Side-chain recognition at a helical surface of a C-methyltransferase domain

A phenylalanine on a helix near the target's amino terminus lay in the middle of the site, with another phenylalanine and a tyrosine about a turn away. Aliphatic and charged side chains surrounded this aromatic cluster. The target was a C-methyltransferase domain-containing protein from the Cyanobacteriota/Melainabacteria group, and its partner was a 77-residue minibinder. Nothing described here was measured: every structure and effect is a prediction.

Target sequence: MIKGIKMQYFEEFLKKINFEKQLKKMAKVYKNKKILIYGAGSFYEVLHSNYDLSCLNIIGISDKNKTAGNVQTLYGYPAIKPGDIKKINPDVILVGLPDPIYLIEALKIDYSGIKIAPLVNKDRIEFLREILKI

Starting binder sequence: SEEEEEELAGMSDKEMRRLMKRRNKKAAKKAKKLKRELEQGGSEGNDNPFVKSLSKKQRKFLIKEVDLFLFYLAMQQ

Structure prediction before any mutation:
Amino acid sequence: MIKGIKMQYFEEFLKKINFEKQLKKMAKVYKNKKILIYGAGSFYEVLHSNYDLSCLNIIGISDKNKTAGNVQTLYGYPAIKPGDIKKINPDVILVGLPDPIYLIEALKIDYSGIKIAPLVNKDRIEFLREILKI
Amino acid sequence: SEEEEEELAGMSDKEMRRLMKRRNKKAAKKAKKLKRELEQGGSEGNDNPFVKSLSKKQRKFLIKEVDLFLFYLAMQQ
Repeated sequence: MIKGIKMQYFEEFLKKINFEKQLKKMAKVYKNKKILIYGAGSFYEVLHSNYDLSCLNIIGISDKNKTAGNVQTLYGYPAIKPGDIKKINPDVILVGLPDPIYLIEALKIDYSGIKIAPLVNKDRIEFLREILKI
Repeated sequence: SEEEEEELAGMSDKEMRRLMKRRNKKAAKKAKKLKRELEQGGSEGNDNPFVKSLSKKQRKFLIKEVDLFLFYLAMQQ
């Protein structure tokens, strides 16, 4: 898939799953919670560009590759090295990948005691996985 | 499971991408098969008891959900 077309697919997916409605719900669920975004790839880039995340208390953003070095900010947030996440001590890590399941499981091992969840709710996708037993 | 956790803990980004691609390919095949069965409905050629038990309205709803699922898998290619 060509990169520009892939980003168009991300935009359409976020519309189809009504991320705007999810965002309003998350603002209630994570009211007064310190949020760290993990995963700042092209899916997050599309999400950040198309939706106003200011209703969420995002205190930093982390990415295995993009914040490993001496980057100070990313998308207007403090850039947090993965090794510094425990020092930041967020209340929740929201994973900004389109299919975050394996990364979430890895992060649960590294950051036990911190809530880890997908940034984008995929219950409609998981419903189909259950029906198809996959 | 403990075995799954150990495998995930040692997995490189390349290995993770390959595993996800394989999983998604299998999922797409199953989803396309289900879609065909939902489109057939209660017709004679449909051997899926789950699909046969569904109303027309339920089948239409599930076709839409399968289309969303297939779109989701395609965007990860």

The binder's fourth helix laid Leu68, Phe71, Tyr72 and Met75 around that central residue, target Phe13, while binder Phe69 faced the target's carboxy-terminal end. From the binder's second helix, Met16, Met20 and Arg23 met target Tyr102. Each mutant was compared with the baseline, the best design up to that point, initially the starting binder. Mutations always refer to the binder.

M20Y+L68A+L73M ranked far worse and could not be placed reliably on the target. Binder Leu68 had filled the space among target Phe13, Lys16, Arg124 and Ile125, which alanine was probably too short to span. Tyrosine also added bulk where Met20 had met target Asp99 and Tyr102, whereas Leu73 had only grazed target Arg129.

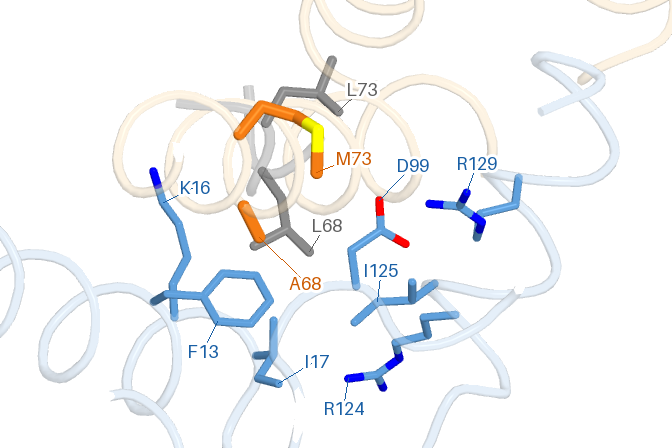
L68A and L73M near target Phe13, Ile125 and Arg129, with old side chains gray, new ones orange and target residues blue. Each close-up shows one of several predicted models, with close polar atoms joined by dashes; the discussion ignores those that don't recur across predictions.

A27W+V66Y+Y72Q brought a large predicted loss, with no dependable model of the complex. Binder Tyr72 had rested against target Phe13, Pro98, Lys122 and Ile125 and hydrogen-bonded to the Pro98 backbone. Glutamine can form hydrogen bonds but lacks the ring's broad nonpolar face. The large aromatics at 27 and 66, formerly marginal contacts, may also have caused crowding.

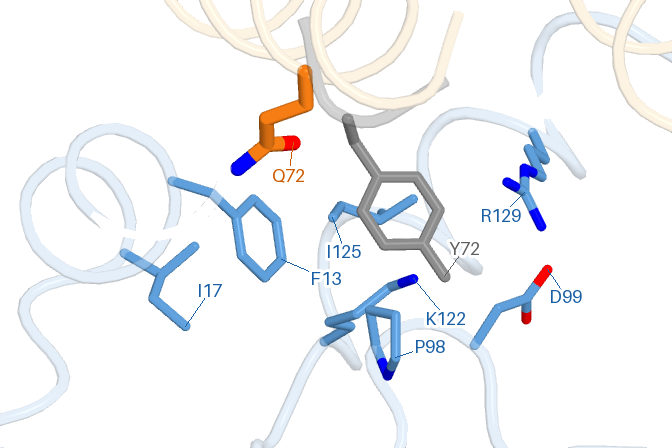
Y72Q beside target Phe13, Pro98, Lys122 and Ile125.

L19E+E65Q+F71Q also ranked far lower, its placement uncertain. Binder Leu19 had made no lasting contact, but Glu65 had formed a salt bridge with target Arg124, and Phe71 had covered target Tyr9, Glu12, Phe13 and Lys16. The two glutamines removed a charge pair and an aromatic cover, either of which could have mattered.

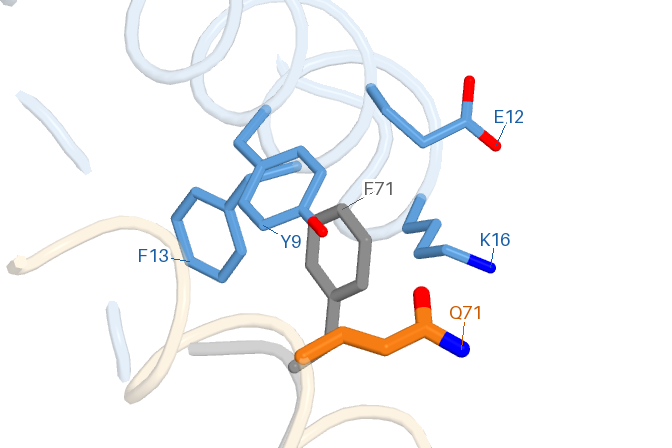
F71Q, superposed on the earlier pose, with target Tyr9, Glu12, Phe13 and Lys16.

L8S+L34Y+Y72D was predicted to bind much worse and yielded no trustworthy arrangement. A short, charged aspartate was presumably ill suited to the space between target Phe13 and Ile125, since burying a carboxylate costs its hydration. The replaced binder leucines, 8 and 34, had also touched the target, at Tyr102 and Leu132 respectively.

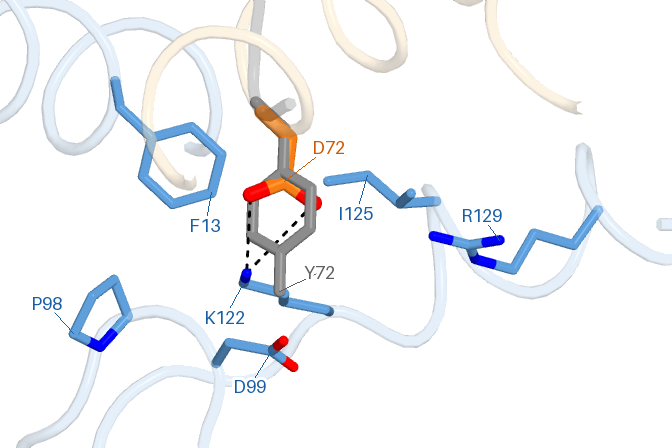
Y72D among target Phe13, Pro98, Asp99 and Ile125.

L19M+M20R+E37Q ranked about level with the baseline. Binder Arg20 stayed against target Asp99, without a salt bridge, and gave up methionine's contact with target Tyr102. Positions 19 and 37 remained clear of the target. Position 20 thus appeared to tolerate a flexible polar chain, but the mutant was not retained.

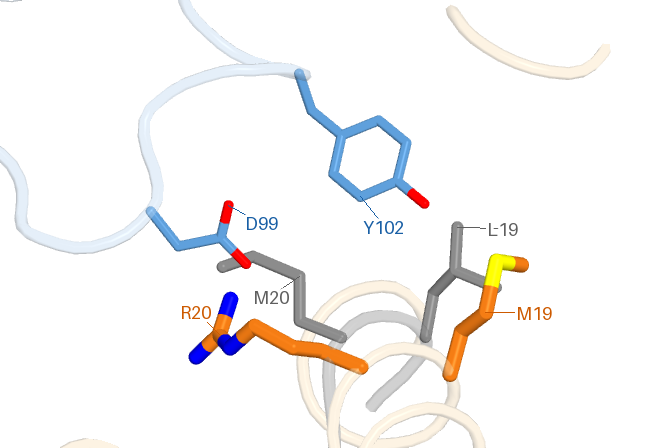
M20R and L19M near target Asp99 and Tyr102.

D13N+L19Y+F71Q was expected to be a far weaker binder, and its position was unresolved. Neutralizing binder Asp13 removed its salt bridge to target Lys64, and Tyr19 replaced a residue with no stable contact. This was the second severe loss involving Gln71, which suggested that the target's aromatic cluster needed its phenylalanine partner, although both mutants also sacrificed a salt bridge.

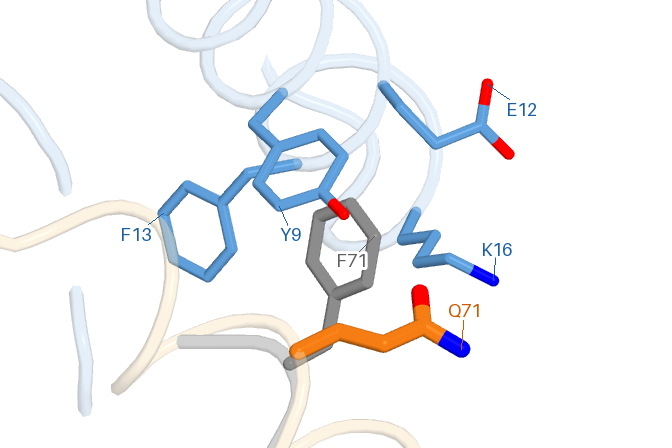
F71Q, overlaid on the earlier pose, facing target Tyr9, Glu12, Phe13 and Lys16.

F61W+M75F+Q76K ranked much worse, without a credible complex. Binder Met75 had fitted against target Tyr9, Phe10 and Phe13, and a rigid ring may have been unable to follow that contour. Lysine at 76 offered a complementary charge to nearby target Asp99, but no benefit was apparent. Binder Phe61 had merely brushed target Phe127.

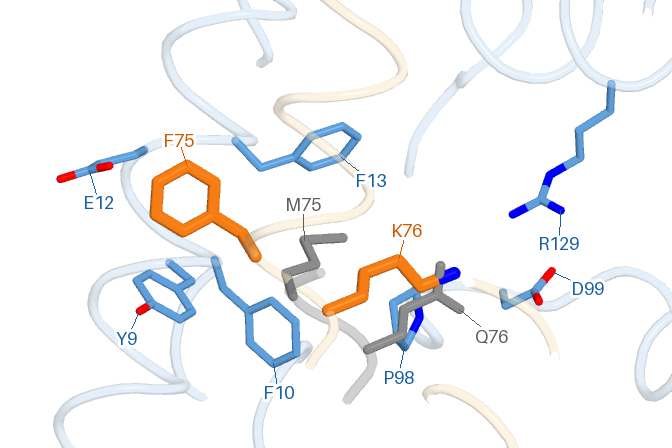
M75F and Q76K with target Tyr9, Phe10, Phe13 and Asp99.

L19K+Y72F+A74K ranked better and became the baseline. Binder Lys19 reached target Tyr102, and Lys74 lay against target Tyr9, which alanine had scarcely reached. Lysine's methylene chain can cover an aromatic face while its charge stays in water, a plausible source of the gain. Binder Phe72 lost the hydrogen bond to target Pro98 but kept the ring's other contacts and added target Asp99.

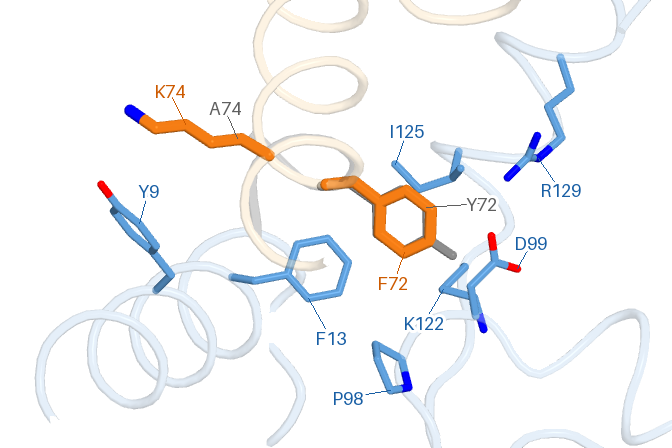
Y72F and A74K with target Tyr9, Phe13, Pro98 and Ile125.

M20Q+L68F+F72Y left the ranking essentially unchanged and was set aside. Binder Gln20 hydrogen-bonded to the backbone of target Asp99, and the restored Tyr72 bonded to target Asp99 and the Pro98 backbone. Binder Phe68 met the same neighbours as leucine, by now including target Ile17. The new hydrogen bonds may only have repaid the cost of displacing water.

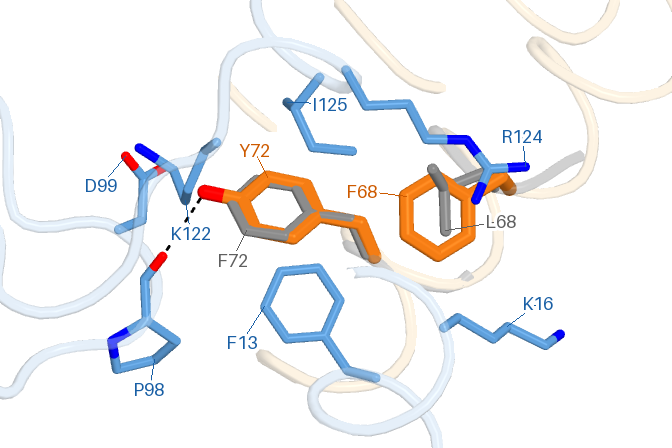
F72Y and L68F with target Phe13, Pro98, Asp99 and Arg124.

A27V+F71Y+K74L produced a large predicted loss and no reliable placement. Tyrosine kept the ring at 71, so its hydroxyl may have been unwelcome near target Tyr9 and Glu12. However, the mutant also replaced the binder lysine lying against target Tyr9 and put a helix-disfavoring valine beside target Ile134, leaving the cause open.

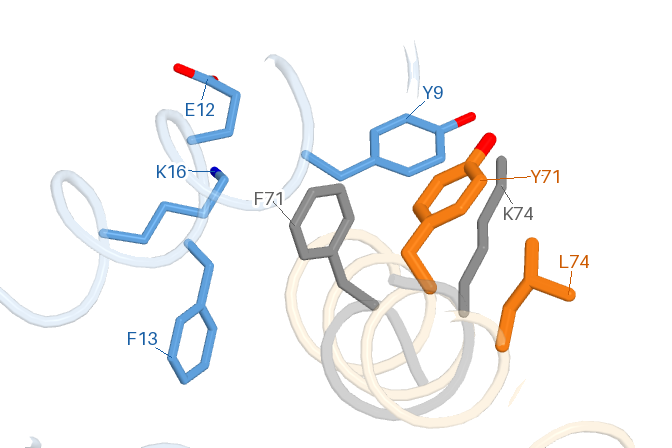
F71Y and K74L beside target Tyr9, Glu12, Phe13 and Lys16.

E3D+L8V+F72Y made no appreciable difference to the ranking, and the baseline stood. Binder Tyr72 recovered its hydrogen bond to the backbone of target Pro98, Val8 lost a faint contact with target Tyr102, and Asp3 stayed off the interface. With the hydroxyl restored twice to no net effect, the ring seemed to be what mattered at 72.

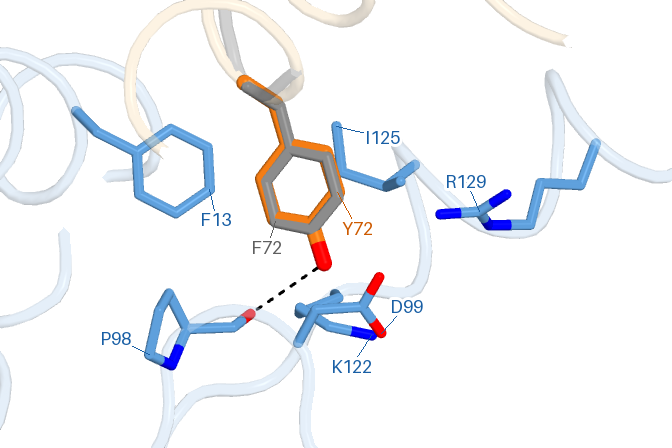
F72Y with target Phe13, Pro98, Lys122 and Ile125.

F50M+M75W+Q76N ranked far lower, and the model could not settle on a complex. Binder Phe50 had only skimmed target Ile131, as Gln76 had target Pro98 and Asp99. Binder Met75 had sat firmly against target Phe10 and Phe13, making tryptophan the likeliest problem; like phenylalanine, it may have been too broad and rigid there.

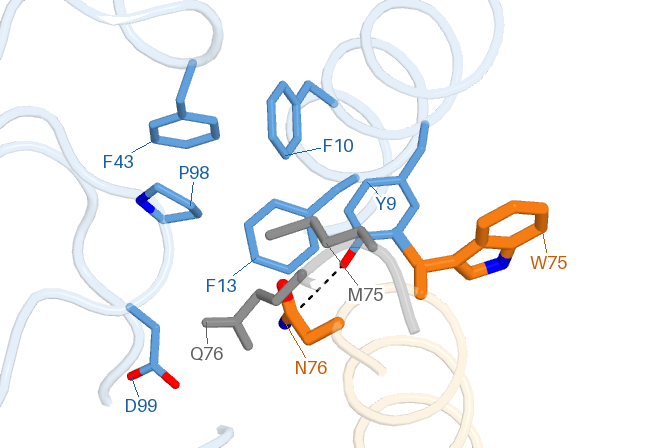
M75W and Q76N near target Phe10, Phe13, Pro98 and Asp99.

E5D+L62T+F69W was predicted to bind far worse, although a complex was still modelled. Binder Trp69 retained phenylalanine's contacts with target Ile125, Leu128, Arg129 and Ile134 and added Leu132. Binder Thr62 exchanged light contacts with target Phe127 and Ile131 for one with Leu128, and Asp5 made none. These contacts did not explain so large a loss.

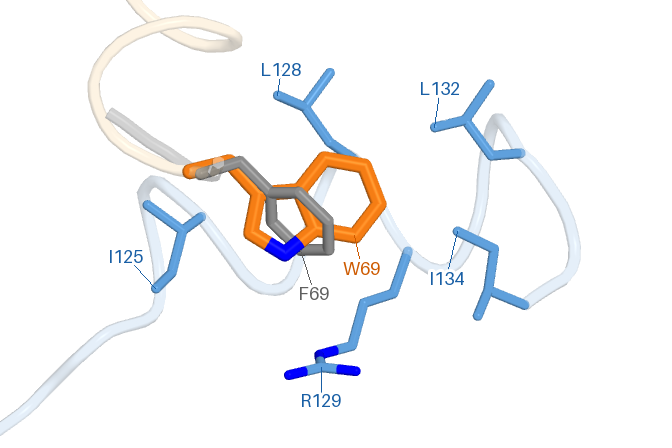
F69W among target Ile125, Leu128, Arg129, Leu132 and Ile134.

L8K+K19E+F69L ranked worse. Binder Leu69 still met target Leu128 and Arg129 but no longer reached Ile125 or Ile134, suggesting that it underfilled the hydrophobic patch. Binder Glu19 kept the contact with target Tyr102, while Lys8 lost its slight one. A new hydrogen bond from binder Lys30 to the backbone of target Lys133 did not make up the difference.

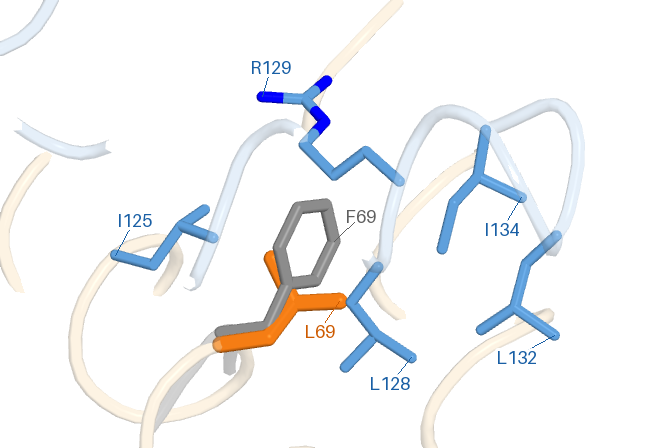
F69L with target Ile125, Leu128, Arg129 and Ile134.

M20H+F72L+M75W was expected to be a much weaker binder and had no well-defined position. Leucine preserved hydrophobicity at 72 but not the flat ring that had spanned target Phe13, Pro98 and Ile125. Because Trp75 had already accompanied a severe loss, and His20 altered the contact with target Asp99 and Tyr102, leucine's share was uncertain.

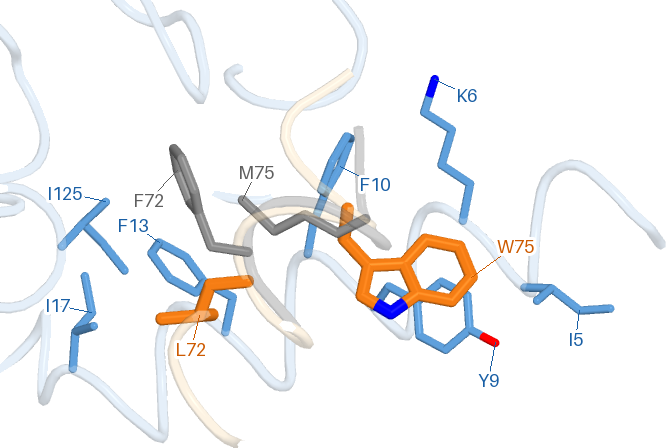
F72L and M75W, superposed on the earlier pose, with target Tyr9, Phe10, Phe13 and Ile125.

K30Q+F69I+F71S ranked far worse, again without a convincing complex. Two of the binder's rings disappeared together: isoleucine offered less reach across target Ile125, Leu128 and Ile134, and serine could hardly cover target Tyr9 and Phe13. That loss of nonpolar surface probably outweighed the change at binder Lys30, which had leaned on target Ile134.

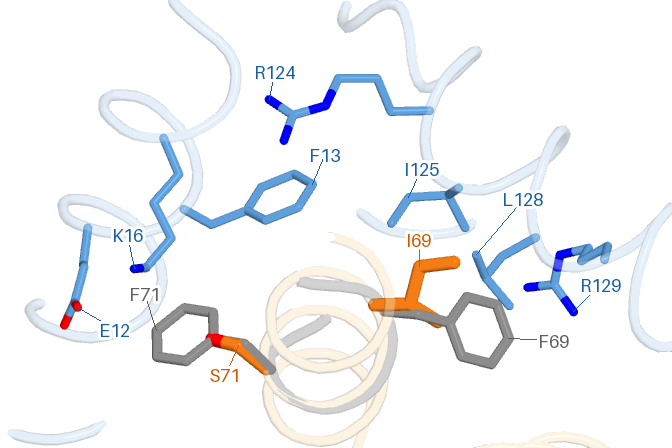
F69I and F71S, overlaid on the earlier pose, with target Phe13, Lys16, Ile125 and Leu128.

A9G+L68F+Q76L gave a predicted gain and was carried forward as the baseline. Binder Leu76 settled against target Pro98 and Asp99, which glutamine had only grazed. Binder Phe68 kept leucine's neighbours, Gly9 lost a faint contact with target Ile109, and Phe69 now reached target Leu132. Since L68F had earlier appeared in a neutral mutant, nonpolar contact with the proline was an attractive explanation, though Q76L was never tested alone.

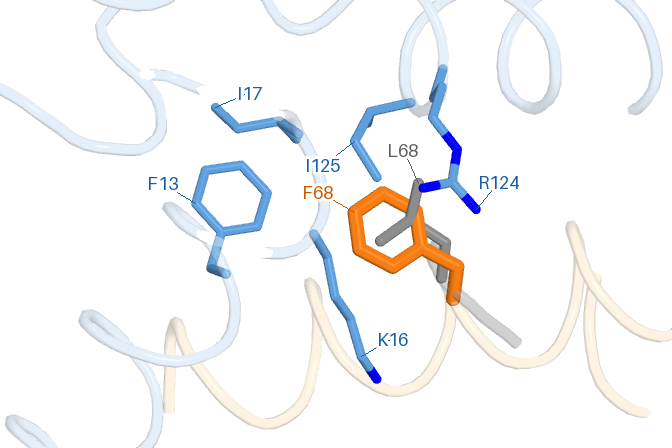
L68F among target Phe13, Lys16, Ile17, Arg124 and Ile125.

G9D+S12T+F68M ranked lower. Binder Met68 held on to target Phe13, Lys16 and Ile17 but lost Arg124 and Ile125, while Asp9 and Thr12 only brushed target Leu97 and Leu103 respectively. Both leucine and phenylalanine at 68 had bridged the two target helices, so the loss may have come from methionine engaging just one.

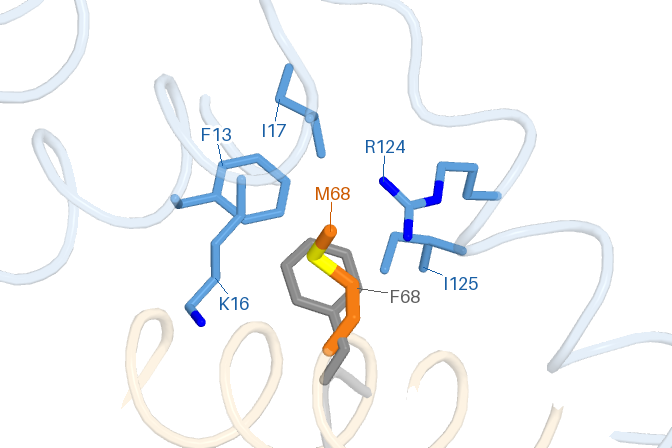
F68M with target Phe13, Ile17, Arg124 and Ile125.

E7F+M11Y+K30M ranked about the same and was not adopted. Binder Tyr11 gained a contact with target Ala106, Met30 met target Leu132 and Ile134 just as lysine had, and Phe7 found no partner. Meanwhile binder Arg23 lost a salt bridge to target Asp99, and Phe69 lost target Leu132. Small gains and losses may have cancelled.

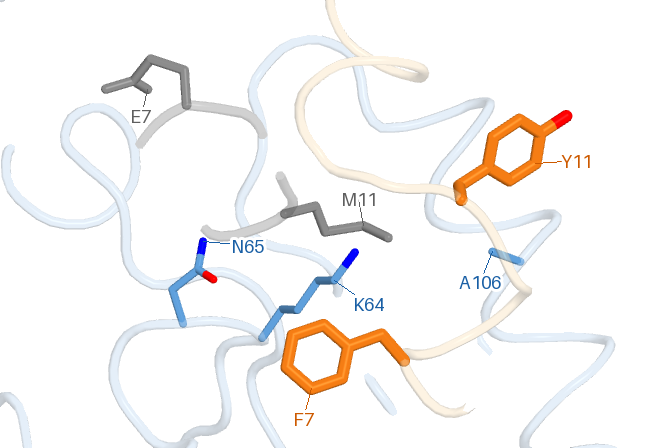
M11Y and E7F, with the old binder superposed on the new pose, near target Lys64, Asn65 and Ala106.

The best design overall was therefore A9G+L19K+L68F+Y72F+A74K+Q76L, which was predicted to bind better than the starting binder and had a confidently modelled interface.

Final binder sequence: SEEEEEELGGMSDKEMRRKMKRRNKKAAKKAKKLKRELEQGGSEGNDNPFVKSLSKKQRKFLIKEVDFFLFFLKMLQ

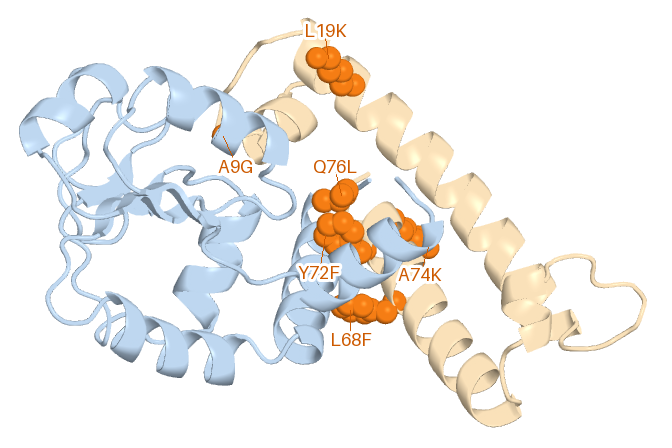
The whole final complex, with the target pale blue, the binder pale orange and side chains that differ from the start as orange spheres.

Every mutant combined several mutations, so individual preferences remained inferences. The predictions favored an interface carried by the binder's fourth helix, with nonpolar side chains fitted around target Phe13 and Ile125. They favored phenylalanine or leucine at 68 to bridge those residues, phenylalanine at 69 for the target's carboxy-terminal patch, and phenylalanine at 71 over target Tyr9 and Phe13. Position 72 called for an aromatic ring, with the hydroxyl optional, and 75 for flexible methionine.

At the rim, the favored design placed binder Lys19 and Lys74 against the target's tyrosines and Leu76 against target Pro98, and it paired binder Glu65 and Arg23 with target Arg124 and Asp99. Position 20 accepted methionine, glutamine or arginine. The predictions argued against small or polar side chains at 68, 71 and 72, aliphatic replacements or tryptophan at 69, tyrosine at 71 and rings at 75. On this surface, they favored close hydrophobic fit over sheer bulk or additional hydrogen bonds.